Client: The target is a RidA family protein from Roseobacteraceae: MKINLVDAKGVAPSVGPYSHAVTLDDLVFVSGNVGIDSKAQLVSSNVVDQTMQAFLNIRVVLEASGSKISNIVKTTVFLVDMNDYSAVNAAYATAMEGHAPARSCVAVAALPLGAKVEIEVIARKSA

The starting minibinder, of 78 residues, is: GVPFATATYDSKTGVYDAKAPDGSTMKLTLDPADRDYDPKDNPLRRVKVTDDSGKKFAIVMRGIEDNTVRVYLLKELN

A model of the two together, with the target as the first chain:
Amino acid sequence: MKINLVDAKGVAPSVGPYSHAVTLDDLVFVSGNVGIDSKAQLVSSNVVDQTMQAFLNIRVVLEASGSKISNIVKTTVFLVDMNDYSAVNAAYATAMEGHAPARSCVAVAALPLGAKVEIEVIARKSA
Amino acid sequence: GVPFATATYDSKTGVYDAKAPDGSTMKLTLDPADRDYDPKDNPLRRVKVTDDSGKKFAIVMRGIEDNTVRVYLLKELN
């Protein structure tokens, strides 16, 4: 059983007690991502923009972990406002390119940096 | 990777003038198969584009207002 910490380039640096991802053998656990740029600034107040950027960040981390979008097995979507569900769902579907893993979507009281959406994923390494 | 850009377009040419937050610019031309895209009618759509150097990309466009779209770069195509 092998555990590796992943620190990806091209996304905001981890500045706390977490890694961008952790691998356990062929499983990849990606930290929750919000719609921030590499300087940790929210890219927009619009939840669709934030969802798309969160997935761009996740793509970078997955690649650094030897994985890709089509290898995601589980997502968790955190929203601060469930009224954003439909808009986020459309952005999610586009970013996932037709891939439909297991999913939870829940409302939360708040997210880091005042984000409207946060997404975490579990994936497998590419074969 | 570039997080996102805002682009304006000229319907006569089908060319999108994109500007990233870092100030960098590029011109993107829709693949002919995607020329039915209208930002007013279809605000979120995955499309193929070609830049000035002939590199091809898969991107997502989202209409913001008249002749303006948000652009998200998914990947470079071979």
């Amino acid at each position: 059983m092998k555990i590796n910490l992943v620190d990806a380039k091209g996304v905001a640096p981890s500045v706390g007690p977490y890694s961008h991802a952790v691998t356990l053998d062929d499983l990849v656990f990606v930290s929750g991502n919000v719609g921030i740029d590499s300087k940790a600034q929210l890219v927009s107040s619009n939840v669709v923009d934030q969802t798309m950027q969160a997935f761009l960040n996740i793509r970078v981390v997955l690649e650094a972990s030897g994985s890709k979008i089509s290898n995601i097995v589980k997502t968790t979507v955190f929203l601060v406002d469930m009224n954003d569900y439909s808009a986020v769902n459309a952005a999610y579907a586009t970013a996932m390119e037709g891939h439909a893993p297991a999913r939870s979507c829940v409302a939360v009281a708040a997210l880091p940096l005042g984000a409207k959406v946060e997404i975490e994923v579990i994936a497998r390494k590419s074969a | 990777g570039v997080p996102f850009a805002t682009a304006t377009y000229d319907s006569k040419t089908g060319v999108y003038d994109a500007k990233a937050p870092d100030g960098s610019t590029m011109k993107l031309t829709l693949d002919p198969a995607d020329r039915d895209y209208d930002p007013k009618d279809n605000p979120l759509r995955r499309v193929k584009v070609t830049d000035d150097s002939g590199k091809k990309f898969a991107i997502v466009m989202r209409g913001i207002e008249d002749n303006t779209v948000r652009v998200y770069l998914l990947k470079e195509l071979n």

What is the site like?

Consultant: It is mostly helical. The target offers nonpolar Val43, Val48, Met52 and Leu56, polar Thr94, acidic Asp37, Asp49 and Glu97, and basic Arg59. All structures and binding outcomes here are computed, not measured. Each candidate is built on the best design so far, the template, beginning with a sequence that has no reliable docking position.

Client: Can Arg46→Phe, in the binder's fourth strand, be regarded as beneficial for engagement of the target?

Consultant: Arg46 has no dependable contacts to begin with, and the edit is predicted to be inconsequential. With an aromatic ring replacing the charge, the binder's placement remains uncertain. Arg46 stays.

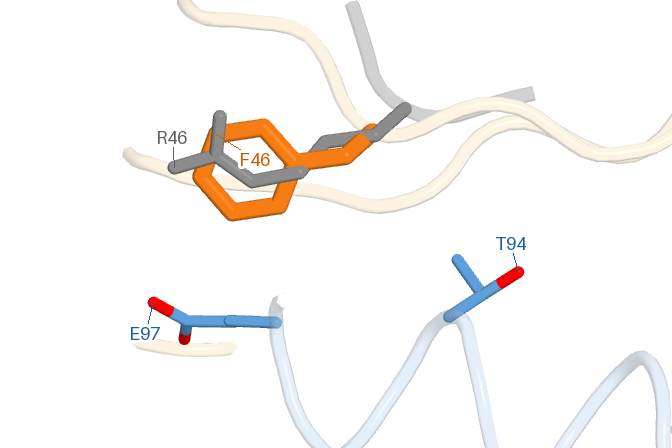
Arg46→Phe near target Thr94 and Glu97, with the old side chain gray, the new one orange and target residues blue. In every panel, a dashed line is a polar contact in that particular model; only those that persist from model to model count as bonds in the text.

Client: Say what Pro3→Gly and Pro21→Arg do to the interaction. Neither loop proline has an established partner.

Consultant: They are predicted to tighten it, and both enter the template. A defined pose appears, in which Arg21 forms a salt bridge with target Asp37, rests against target Val43 and hydrogen-bonds to its backbone. Gly3 only grazes target Gln53 and Leu56. Arginine supplies charge and hydrogen-bond donors that proline lacks, a plausible anchor, though glycine's flexibility may also contribute.

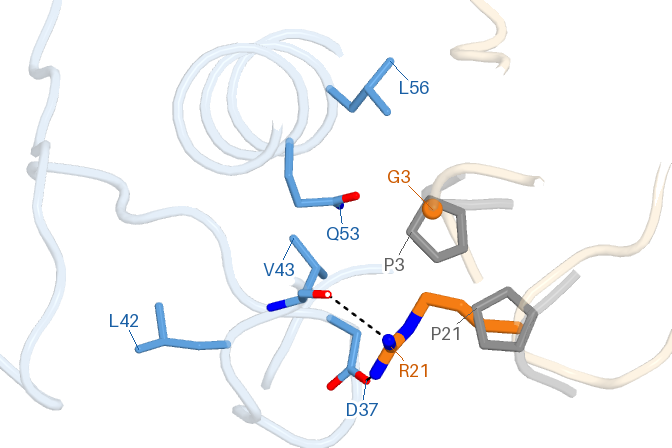
Pro21→Arg and Pro3→Gly with target Asp37, Val43, Gln53 and Leu56.

Client: Would Val2→Ile with Lys75→Glu be expected to mature affinity? Loop residue Val2 touches target Leu56 and Val60, and its backbone hydrogen-bonds to target Gln53. Lys75, in strand six, pairs with target Glu97.

Consultant: Yes, predicted affinity matures, and both are kept. Ile2 lies against target Leu56 and Arg59, and Glu75 bridges to that arginine. Binder Arg46 now pairs with target Glu97 and binder Phe4 meets target Asp49, while binder Leu74 loses its backbone hydrogen bond to target Arg59 and its contact with target Glu97. The rearranged charge pairs may fit better, but neither edit is isolated.

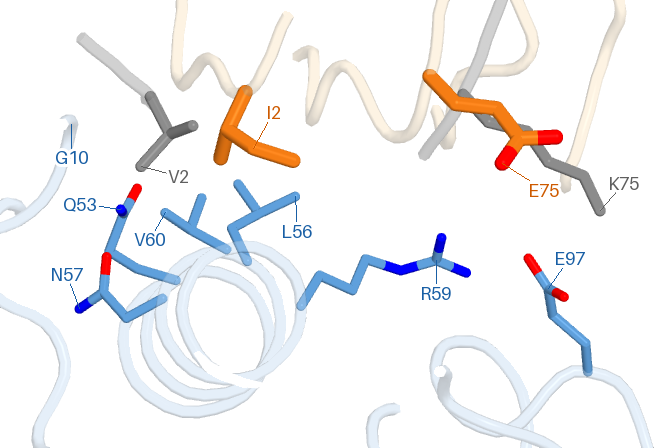
Val2→Ile and Lys75→Glu with target Gln53, Leu56, Arg59, Val60 and Glu97.

Client: What is the expected binding outcome of Ile2→Glu with Arg70→His? Ile2 contacts target Leu56 and Arg59, and Arg70, in strand six, forms a salt bridge with target Asp49.

Consultant: Probably diminished binding, so the template stands. Glu2 hydrogen-bonds to target Ser38 instead, and His70 offers target Asp49 only a hydrogen bond. Despite some new contacts elsewhere, binder Arg21 stops packing against target Val43, and binder Glu75 approaches the like-charged target Glu97. Losing both nonpolar packing and a charge pair could explain the decline.

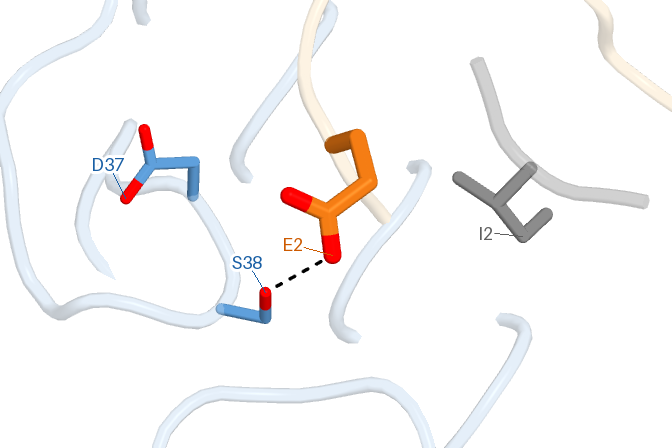
Ile2→Glu with target Asp37 and Ser38, the old binder laid onto the new pose.

Client: Can Arg21→Tyr, Arg46→His and Tyr72→Arg be regarded as beneficial? The arginines pair with target Asp37 and Glu97, respectively. Tyr72, in strand six, hydrogen-bonds to target Asp49 and leans on target Met52.

Consultant: No, they are predicted to be severely detrimental, and are dropped. No reliable pose remains. Removing two salt bridges and an aromatic contact together may be too much, though the blame cannot be divided.

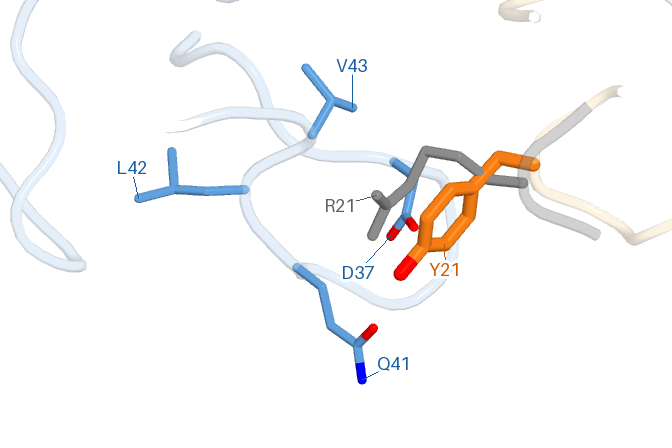
Arg21→Tyr laid onto the template's pose, with target Asp37, Gln41, Leu42 and Val43.

Client: Say what Arg62→Lys, Tyr72→Lys and Leu74→Val do to the interaction. Arg62, in strand five, touches target Val48 and pairs with target Asp49. In strand six, Tyr72 meets target Asp49 and Met52, and Leu74 meets target Arg59.

Consultant: They loosen the modelled interaction greatly, and none is kept. New contacts cannot be assigned. Lysine preserves arginine's charge but not its flat, branched hydrogen-bonding group, and the other edits remove a ring and shorten a nonpolar side chain. Any of these could matter.

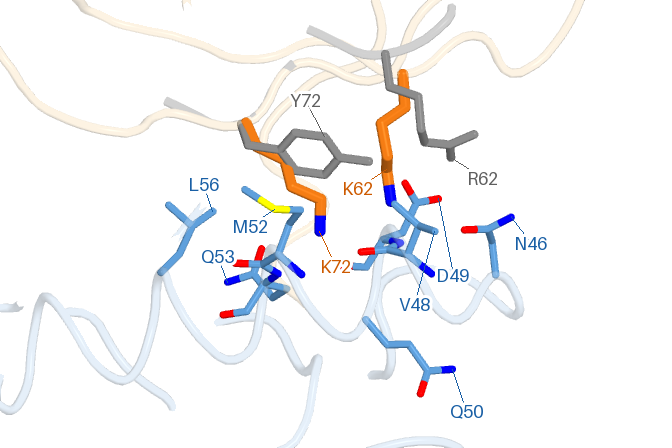
Tyr72→Lys and Arg62→Lys laid onto the template's pose, with target Val48, Asp49 and Met52.

Client: Would Arg46→Ile with Leu74→Val be expected to mature affinity? Arg46 pairs with target Glu97, and Leu74 rests against target Arg59.

Consultant: No, predicted affinity erodes sharply, leaving the template unchanged. The binder no longer docks convincingly. Both replacements are shorter and may fail to reach their partners, and isoleucine cannot form a salt bridge.

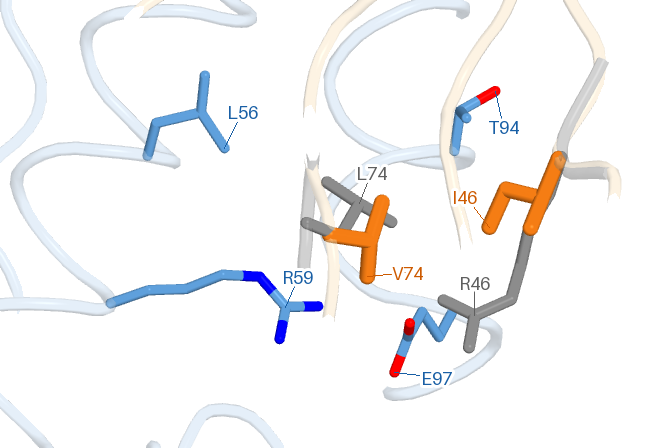
Leu74→Val and Arg46→Ile with target Leu56, Arg59, Thr94 and Glu97.

Client: What is the expected outcome of Gly3→Phe with Arg62→Ser? Gly3 skims target Leu56, while Arg62 engages target Val48 and Asp49.

Consultant: Probably much diminished binding, so neither is kept. The pose becomes uncertain. Serine lacks arginine's reach and charge, while phenylalanine might crowd or stiffen the loop; the two effects cannot be separated.

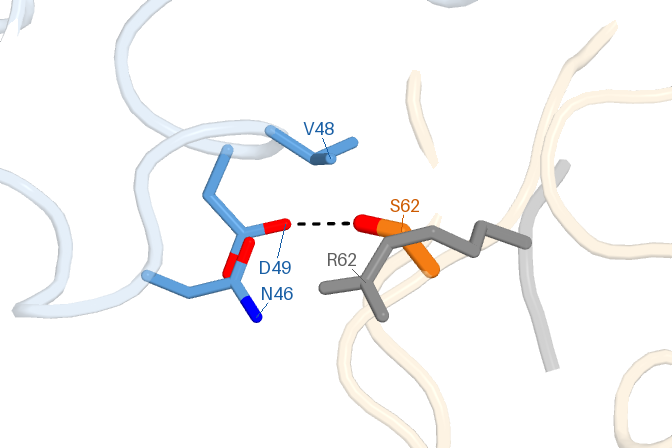
Arg62→Ser with target Asn46, Val48 and Asp49.

Client: Can Ala58→Lys be regarded as beneficial for engagement? Ala58, in strand five, has no consistent target contact.

Consultant: Yes, it is predicted to be beneficial, and joins the template. Lys58 lies against target Glu97 and forms a salt bridge with it. Binder Arg46 trades its own bridge for a hydrogen bond to the backbone of target Thr94, a residue that binder Leu44 now touches too. This lone edit earns the credit, and its gains apparently outweigh placing a positive charge near target Arg59.

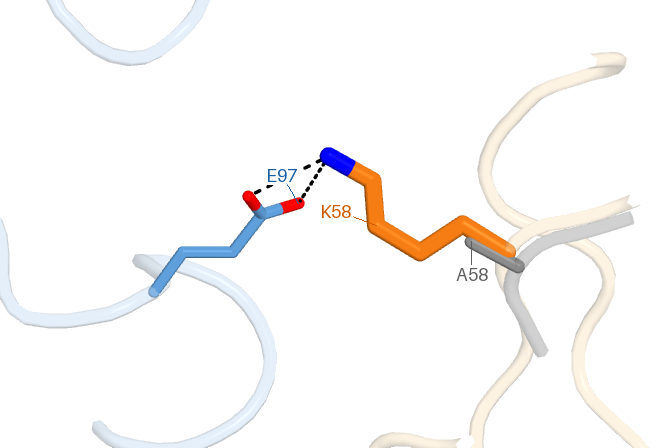
Ala58→Lys with target Glu97.

Client: Say what Phe4→Met and Lys56→Val do to the interaction. Phe4, in strand one, contacts target Val43 and Asp49; binder Lys56, in strand five, has no lasting partner.

Consultant: Nothing notable; the predicted interaction holds, and so does the template. Met4 touches the same residues, and Val56 finds no partner. A flexible nonpolar chain seems able to replace the ring.

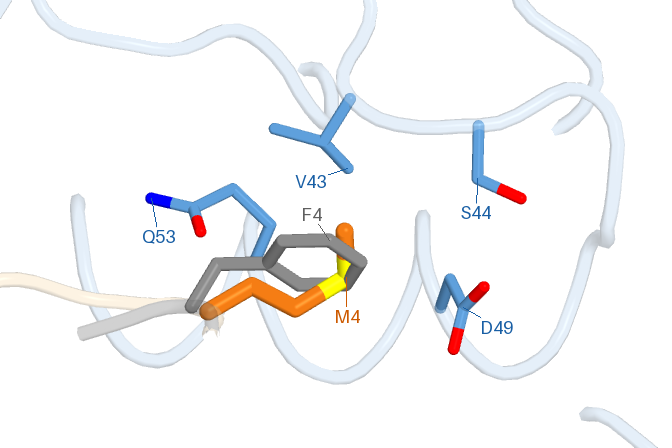
Phe4→Met with target Val43, Ser44, Asp49 and Gln53.

Client: Would Arg21→Lys with Arg62→Val be expected to mature affinity? Arg21 holds target Asp37 and Val43, and Arg62 pairs with target Asp49.

Consultant: No, computed affinity erodes badly, and both are discarded. There is no trustworthy pose to inspect. Valine cannot pair with an acid, and lysine may struggle to reach an acid and a backbone carbonyl at once, as arginine can.

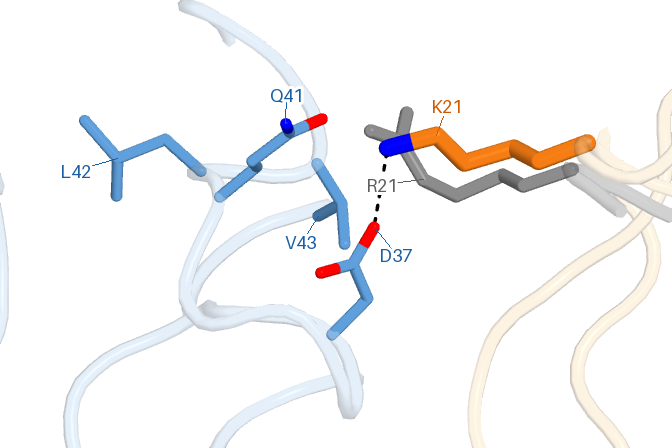
Arg21→Lys with target Asp37, Gln41, Leu42 and Val43.

Client: What is the expected outcome of Leu73→Tyr with Leu74→Val? These strand-six neighbors brush target Leu56 and rest on target Arg59, respectively.

Consultant: Probably greatly diminished binding, so the template stays. The binder's placement is again unresolved. Valine at binder position 74 has now accompanied three large losses, suggesting it is too short or awkwardly branched. It never appears alone, however, and the bulky tyrosine could also interfere.

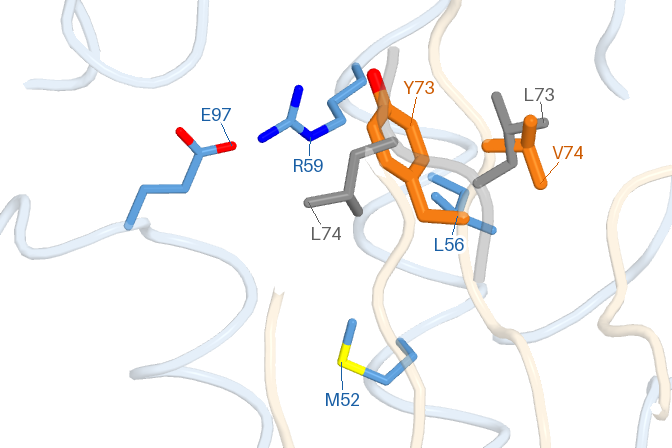
Leu74→Val and Leu73→Tyr laid onto the template's pose, with target Met52, Leu56, Arg59 and Glu97.

Client: Can Phe4→Met, Pro43→Ala and Leu73→Ile be regarded as beneficial? Phe4 meets target Val43 and Asp49, binder loop residue Pro43 has no regular partner, and Leu73 grazes target Leu56.

Consultant: Yes, the set is predicted to be beneficial, and all three carry forward. Met4 keeps the same partners, Ala43 has none, and Ile73 still makes only glancing contact. The contacts do not explain the gain.

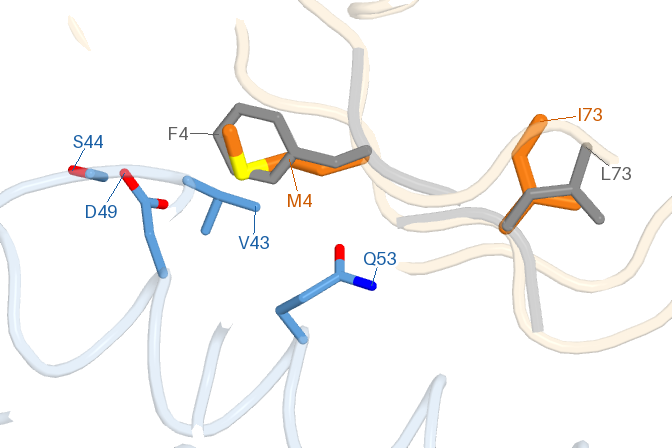
Phe4→Met and Leu73→Ile with target Val43, Ser44, Asp49 and Gln53.

Client: Say what Lys55→Arg does to the interaction. Lys55, in strand five, makes no sustained target contact.

Consultant: Nothing notable; the modelled interaction holds, and Lys55 stays. Arginine finds no partner either, so exchanging one positive side chain for another here presumably matters little.

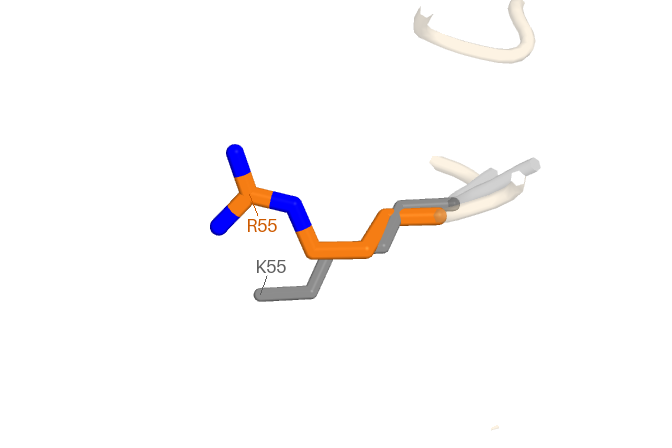
Lys55→Arg, with no target residue close enough to draw.

Client: Would Asp41→Ser with Leu74→Met be expected to mature affinity? Binder Asp41 sits in a loop without steady contacts, and Leu74 now only brushes target Met52, Leu56, Arg59 and Glu97.

Consultant: No, predicted affinity stays flat, and neither is adopted. Ser41 remains unengaged, while Met74 settles more fully against target Met52, Leu56 and Arg59. A long nonpolar side chain seems tolerated there, but closer packing brings no evident gain.

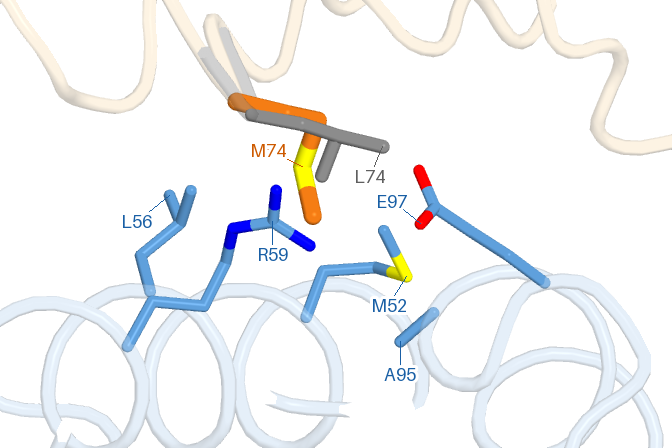
Leu74→Met with target Met52, Leu56, Arg59 and Glu97.

Client: What is the expected outcome of Lys40→Asn, Arg46→Lys and Leu74→Met? Loop residue Lys40 has no stable partner, Arg46 engages target Glu97 and the backbone of target Thr94, and Leu74 has those same light contacts.

Consultant: Probably diminished binding, so the template remains. Asn40 is unengaged, and Met74 packs as in the previous candidate. Lys46 touches target Thr94 without the hydrogen bond, and binder Arg62 slips off target Val48. Since methionine seems tolerated, the missing hydrogen bond is a reasonable suspect, though unproven.

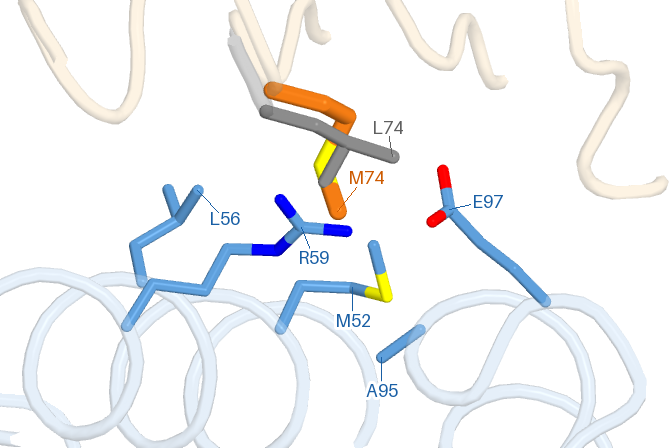
Leu74→Met with target Met52, Leu56, Arg59, Ala95 and Glu97.

Client: Can Leu44→Glu be regarded as beneficial? This binder loop leucine nestles against target Val48, Ala91 and Thr94.

Consultant: No, it is predicted to be detrimental, and leucine stays. Glu44 still touches target Val48 and Thr94 but not Ala91, and binder Glu75 loses its bridge to target Arg59. This largely nonpolar patch probably cannot compensate a carboxylate for the water it sheds.

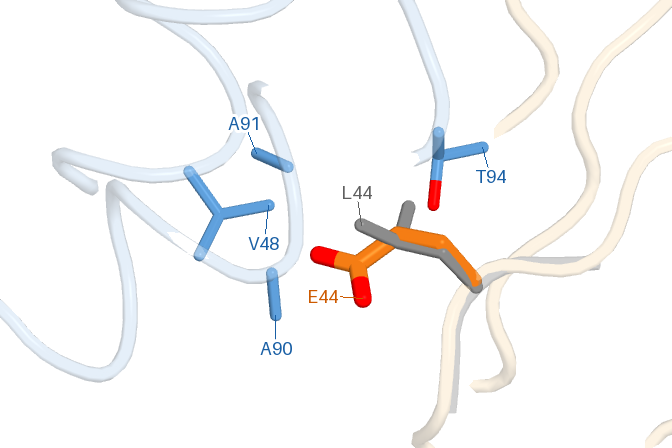
Leu44→Glu with target Val48, Ala90, Ala91 and Thr94.

Client: Say what Asp66→Pro does to the interaction. Asp66 lies in a binder loop with no persistent target contact.

Consultant: Nothing notable; the interaction is predicted to hold, and the edit is not kept. Pro66 is also unengaged, although binder Tyr72 stops packing against target Asp49. The loop apparently accommodates proline's rigidity.

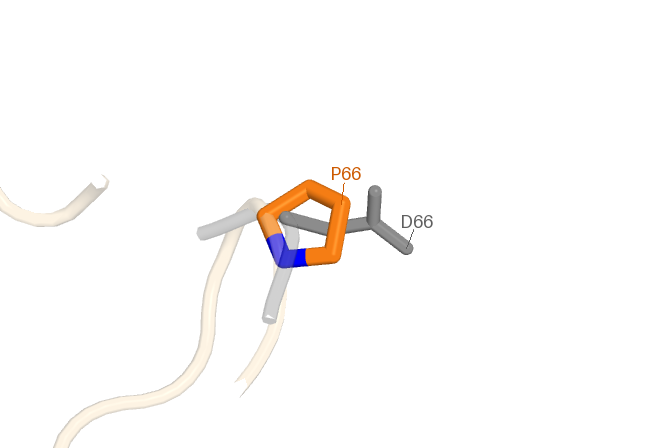
Asp66→Pro, with no target residue close enough to draw.

Client: Which design is best overall?

Consultant: The template carrying Val2→Ile, Pro3→Gly, Phe4→Met, Pro21→Arg, Pro43→Ala, Ala58→Lys, Leu73→Ile and Lys75→Glu. It has a confidently modelled interface and is predicted to bind far better than the start: GIGMATATYDSKTGVYDAKARDGSTMKLTLDPADRDYDPKDNALRRVKVTDDSGKKFKIVMRGIEDNTVRVYILEELN

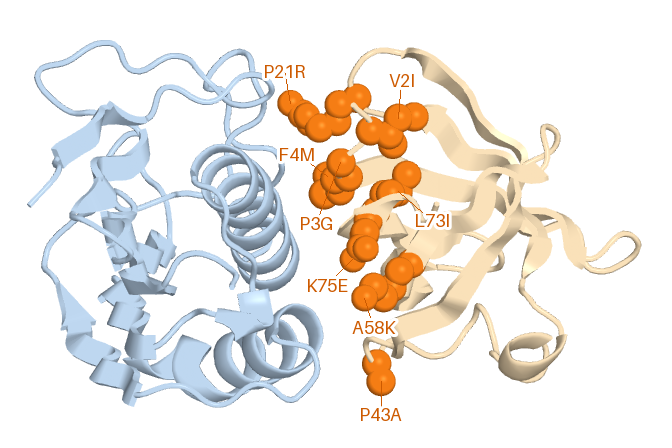
The whole final complex, with the target pale blue, the binder pale orange and side chains that differ from the start as orange spheres.

Client: So what does this target want from a binder?

Consultant: The predictions favor complementary charges around nonpolar packing. Binder Arg21 pairs with target Asp37, binder Arg62 and Arg70 with target Asp49, binder Lys58 with target Glu97, and binder Glu75 with target Arg59. Arginine also appears suited to binder positions 21 and 46, where it hydrogen-bonds to the target's backbone.

For packing, they favor methionine or phenylalanine at binder position 4 against target Val43, and binder Leu44 against target Val48, Ala91 and Thr94. Binder Tyr72 and the unedited binder Val60 cover target Met52, with the tyrosine also hydrogen-bonding to target Asp49.

They disfavor glutamate at binder position 44. They also argue against valine at binder position 74 and against replacing the binder's Tyr72 or interface arginines, even with lysine, although those warnings rest on combined edits.